# Side-chain substitutions in a minibinder against an HNH domain-containing protein

The target is an HNH domain-containing protein from Arcobacteraceae.

Target sequence: MLNFFKDIFNNKDKLDEKALKNLGAFIGLVDVHLKREHPYIKFDCSACKDIDKTEDIKLIKSMIIEESIKQFVNFEYIKTTQKEVKKEILWSDYAVNSLPSQKRPIDFLRRKEIVFLRDKQICNRCGNKIEKLNQAYISFIKDVEFGGGYNVENLALICVDCNQVLSNKDKAYKDILLPLRDKLYELLG

Starting binder sequence: VSEETAEKLEKLTKKIQALADSDDEDAKNAVEYFQEFLEDMDLSDEDDVKDAIKVAEKYLKLLEQ

Predicted starting complex, target first:
């Protein structure tokens, strides 16, 4: 771990041993957090560029955080297959052929509830465990603007961070407001 | 370093090491990161031991959630 960090910097004379160990512990905190909270994404802290151009430890830590956020935002989410739902969990007036719809169906919250249970409260993009229904969001496997519908098979559960990414595809990663960024900055102390 | 502060770090370190006995690969990796951080630490330096306690508490918070 420390050797891995030394290889990244390739400059032991700029940072003393104590500073390198402090950075190693910080990378460990970030790595543990990301692997536990977003297990579908393979993060690579070694991809962080220009960290050898400064001796400011707090700046180096923020660069590692922002590289992690860049990787989270740029992760390619492949939505290729609609998800089957058992008929017995659906209600009697469920309109299975809700395609195409320009408006949310009146029962959308009930559809979200079904998707929340079907997907086992796990974000389909990053693998985050979503604790409460009001923290869950919906991604369309086939987007509504391209003829996708509100049938539950076309709905996938996603977390707040992934919802922000998918809702802001035209923004640079630095401009997307992500709760994940705030959580990583809390690790600075 | 006070005896109280040294005992606190030792207790936290034992709790972290015990989590590595699980089948949790993330817990094992966290213990490796933490042990490497502690390597060659000057346990006579009060500020170093206090920093290690802060780091240990952060690791435990992540692993116990």

All structures and binding effects described here are predicted by computation, and none has been measured.

## The binder's second helix

Trial 1 makes the binder substitution E32Y, which is disfavored by the calculation. E32 only grazes target M1, and the tyrosine finds no lasting partner, so the larger ring apparently adds no useful packing. The template, meaning the best design so far and the one each trial is built on and compared with, remains the starting sequence.

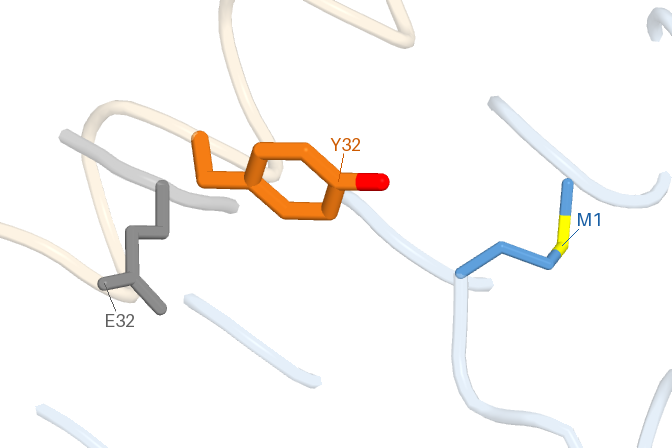
E32Y beside target M1, with the old side chain in gray, the new one in orange and the target in blue. Dashes in these pictures mark polar contacts in a single prediction; a bond that most other predictions lack is treated as absent in the text.

In trial 2, F37M, the modelled interaction gets much weaker. The template's F37 rests against target K21, N22 and A25, whereas the methionine variant cannot be placed reliably on the target. Methionine is also hydrophobic, so the patch may need the flat, rigid shape of the phenyl ring as well as its nonpolar character.

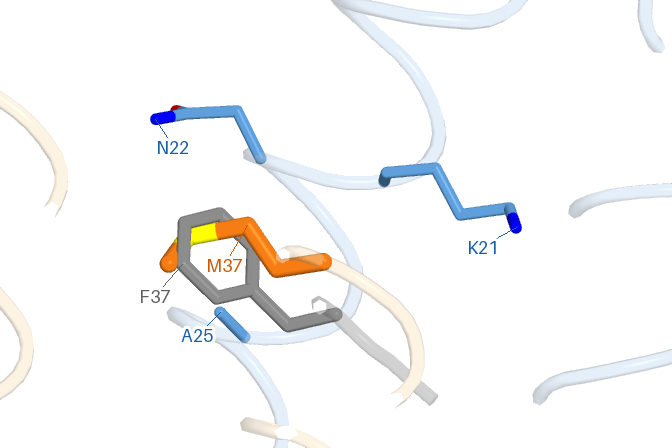
F37M with target K21, N22 and A25.

## The C-terminal end of the binder's third helix

Trial 3, L63E, is predicted to be very harmful. Binder L63 makes only glancing contact with target V32 and R36, yet the glutamate variant has no dependable binding mode. An acid near an arginine might look like an easy salt bridge, but proximity alone does not ensure one.

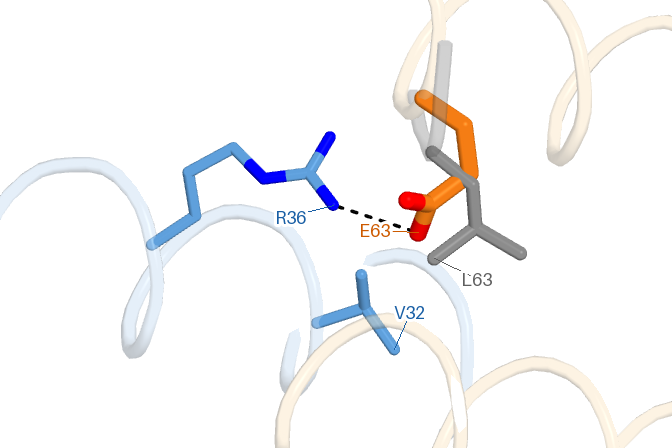
L63E near target V32 and R36.

L63H, in trial 4, is far inferior by the score, and its placement is also uncertain. The leucine's sparse contacts do not explain either loss. One possibility is that it stabilizes the end of the binder's own helix in a way the two more polar residues cannot.

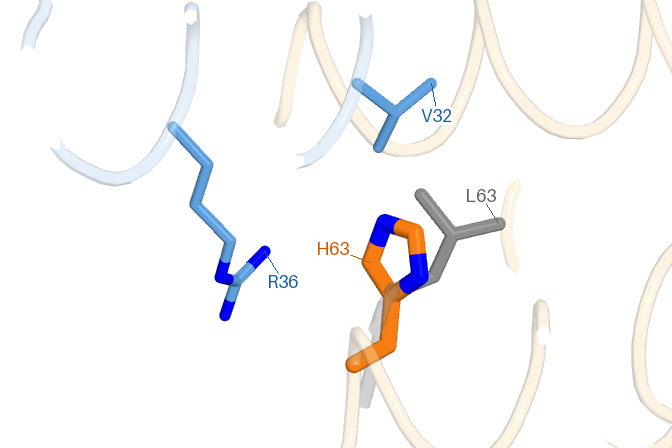
L63H near target V32 and R36.

Trial 5 introduces K58N, and the variant is expected to be a much weaker binder. Binder K58 lies against target L29 and hydrogen bonds to the backbone of target L187. Lysine suits this double role, with a long hydrocarbon stem and a donor at its tip. Asparagine is probably too short to do both, although there is no trustworthy model of the variant complex to check.

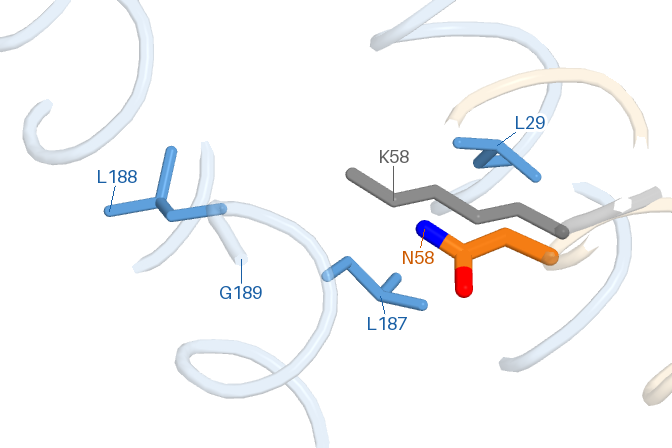
K58N with target L29, L187, L188 and G189.

## The aromatic residues facing target K21 to D31

Trial 6, F37K, is strongly disfavored by the calculation. The ring that covers target K21, N22 and A25 is gone, and no convincing arrangement of the complex emerges. Lysine is flexible, like methionine, and would also bring a positive charge close to target K21.

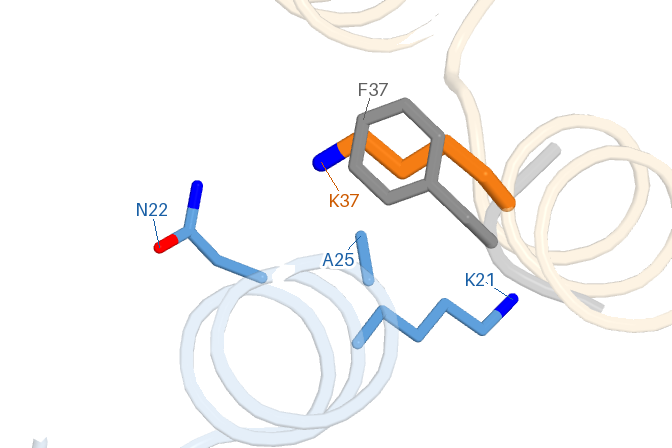
F37K laid onto the earlier design's pose, with target K21, N22 and A25.

With Y59S in trial 7, the modelled interaction gets far weaker. Binder Y59, on the third helix, sits over target G28 and L29 and hydrogen bonds to the backbone of target A25 and L29. Glycine leaves a shallow hollow on a helix that a ring can cover. Serine presumably cannot fill that space, and the variant's position on the target is unresolved.

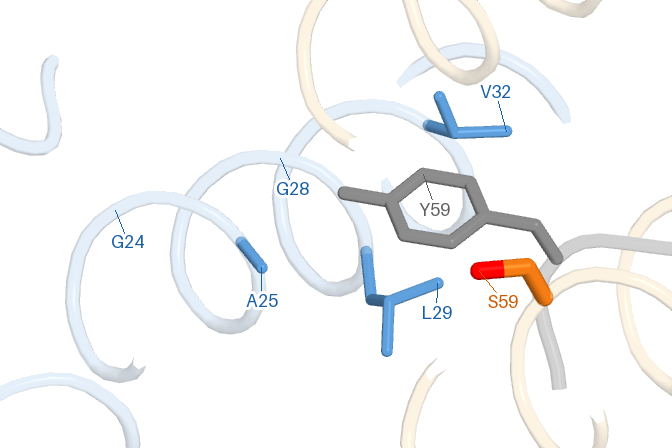
Y59S with target G24, A25, G28, L29 and V32.

Trial 8 tries F37W, which is predicted to be very harmful. Tryptophan keeps an aromatic surface for target K21, N22 and A25, but gives no reliable complex. Together with methionine and lysine, this suggests a site that is particular about size and shape, where a double ring may be too bulky. The template keeps F37.

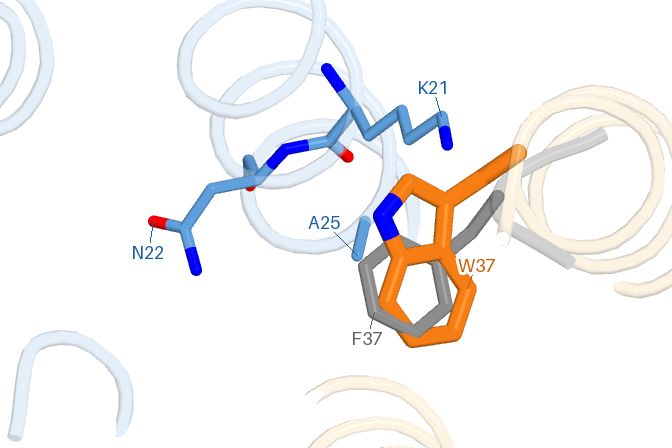
F37W with target K21, N22 and A25.

Y33N, in trial 9, is far inferior by the score. From the second helix, binder Y33 leans on target G28 and D31 and hydrogen bonds to D31. Asparagine can donate a hydrogen bond too, but probably lacks the reach and surface to replace tyrosine. Its own contacts cannot be assigned with confidence.

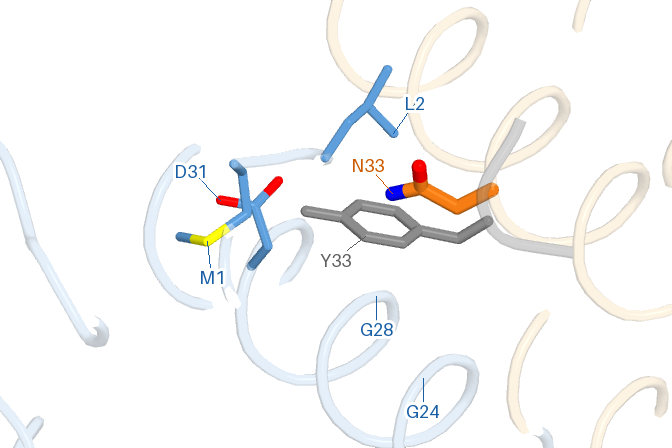
Y33N with target M1, L2, G24, G28 and D31.

The calculation also strongly disfavors Y33D in trial 10. Again the binder has no well-defined placement. Aspartate gives up the ring over target G28 and would offer target D31 a like charge in place of a donor. Since neutral asparagine also fares badly, loss of the tyrosine is the simpler explanation for both.

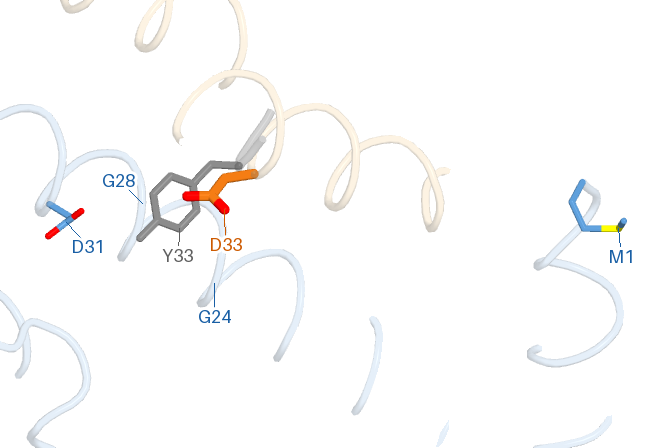
Y33D with target M1, G24, G28 and D31.

Trial 11, Y59Q, is expected to give a much weaker binder. Glutamine is longer than serine and could in principle hydrogen bond to the target backbone, yet it yields no credible bound structure either. A polar group seems unable to make up for a ring lying across target G28 and L29.

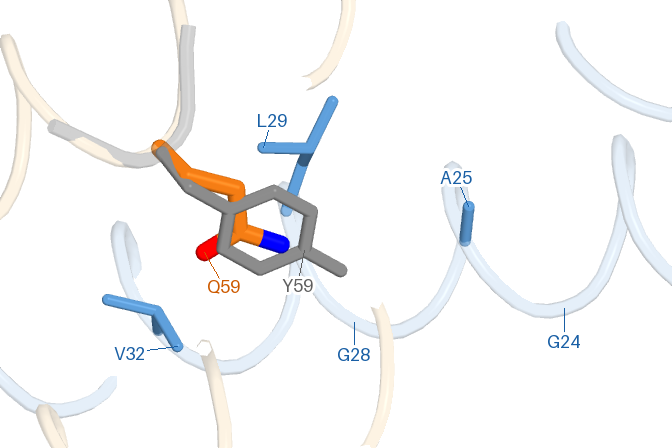
Y59Q with target G24, A25, G28, L29 and V32.

## Along the binder's third helix

In trial 12, D48W is inferior by the score. Binder D48 forms a salt bridge with target K18. Tryptophan trades this for packing against the same lysine, while binder E36 loses its packing against target M1. The charge pair appears to be worth more here than extra nonpolar surface.

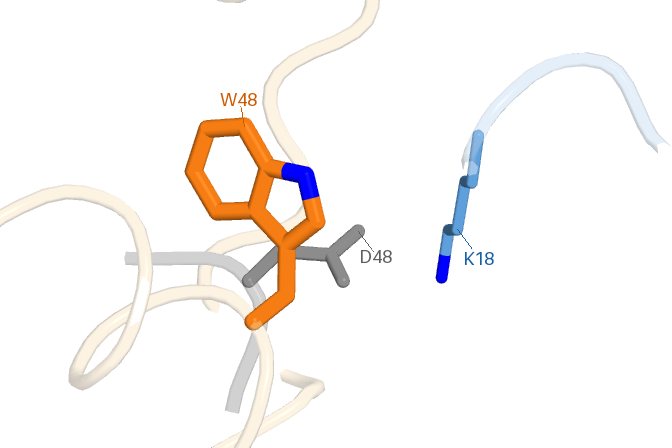
D48W beside target K18.

Trial 13 makes L62F, and the modelled interaction gets weaker. Binder L62 nestles among target L29, V32 and H33. Phenylalanine keeps V32 and H33 but exchanges L29 for R36. Elsewhere, binder A30 gains contact with target V32, while binder Y59 loses its packing on G28 and its hydrogen bond to the L29 backbone. The larger side chain may nudge the binder out of its fit around position 59.

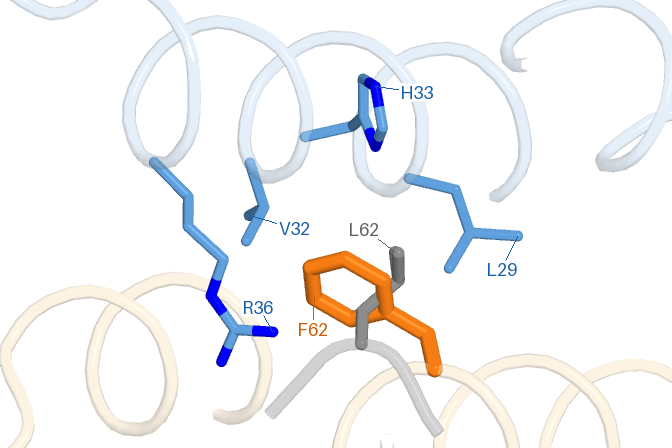
L62F with target L29, V32, H33 and R36.

Trial 14, Y59F, is strongly favored by the calculation. Phenylalanine retains the packing on target G28 and L29 and gives up the backbone hydrogen bonds to A25 and L29. Binder D26 also gains a salt bridge with target R36.

A plausible reading is that burying the tyrosine hydroxyl costs more in lost contact with water than its hydrogen bonds repay. That fits serine and glutamine too, since both discard the ring and keep a polar group. The Y59F design becomes the template.

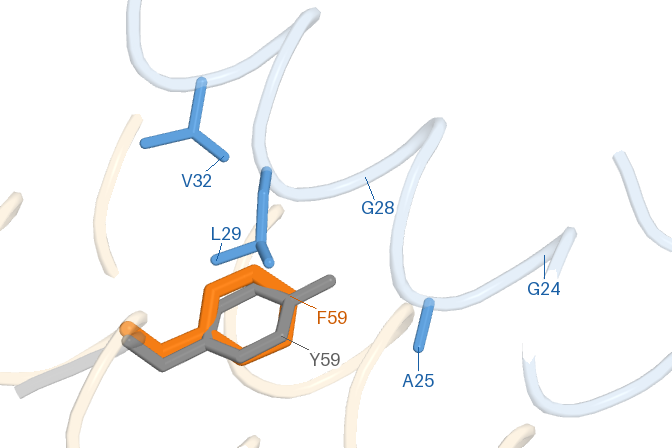
Y59F with target G24, A25, G28, L29 and V32.

## The edge near target V32 and K35

Trial 15 adds N29L to the template carrying F59, and it is predicted to be helpful. Binder N29, on the second helix, only brushes target K35. Leucine settles against both V32 and K35, and binder D26 picks up packing against K35 as well. The valine and the hydrocarbon stem of the lysine offer a nonpolar surface that likely suits leucine better than a small amide. The substitution is kept.

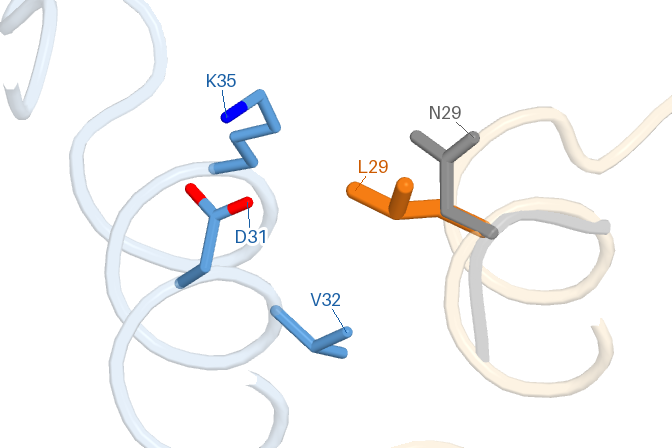
N29L with target D31, V32 and K35.

## The interface as a whole

The best design combines Y59F and N29L. It is far superior to the starting design by the score, and its interface is predicted with confidence.

Final binder sequence: VSEETAEKLEKLTKKIQALADSDDEDAKLAVEYFQEFLEDMDLSDEDDVKDAIKVAEKFLKLLEQ

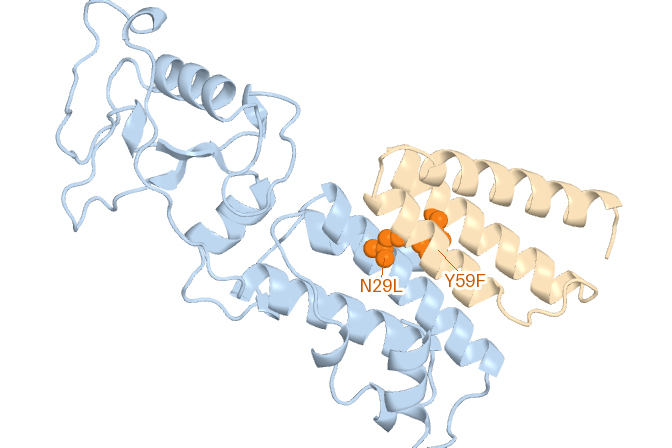
The final complex, with the target in pale blue, the binder in pale orange and the side chains from N29L and Y59F as orange spheres.

The predictions favor a binder that lays closely fitting rings along the target helix, around its small residues A25 and G28. That means phenylalanine at binder position 37, tyrosine at 33 with its hydrogen bond to target D31, and phenylalanine at 59, where the ring does better without a hydroxyl. Leucine is preferred at binder positions 29 and 62, both against target V32, and at 63, for reasons the contacts leave open.

Around this center, the predictions favor the long K58 side chain reaching the backbone of target L187, and an acid at position 48 paired with target K18. Binder D24 and D26 both form salt bridges with target R36 in the final model, although no trial tests them directly.

The changes to avoid, by these predictions, are smaller polar residues at 33, 58 or 59, flexible or oversized replacements at 37, glutamate or histidine at 63, and added aromatic bulk at 32, 48 or 62.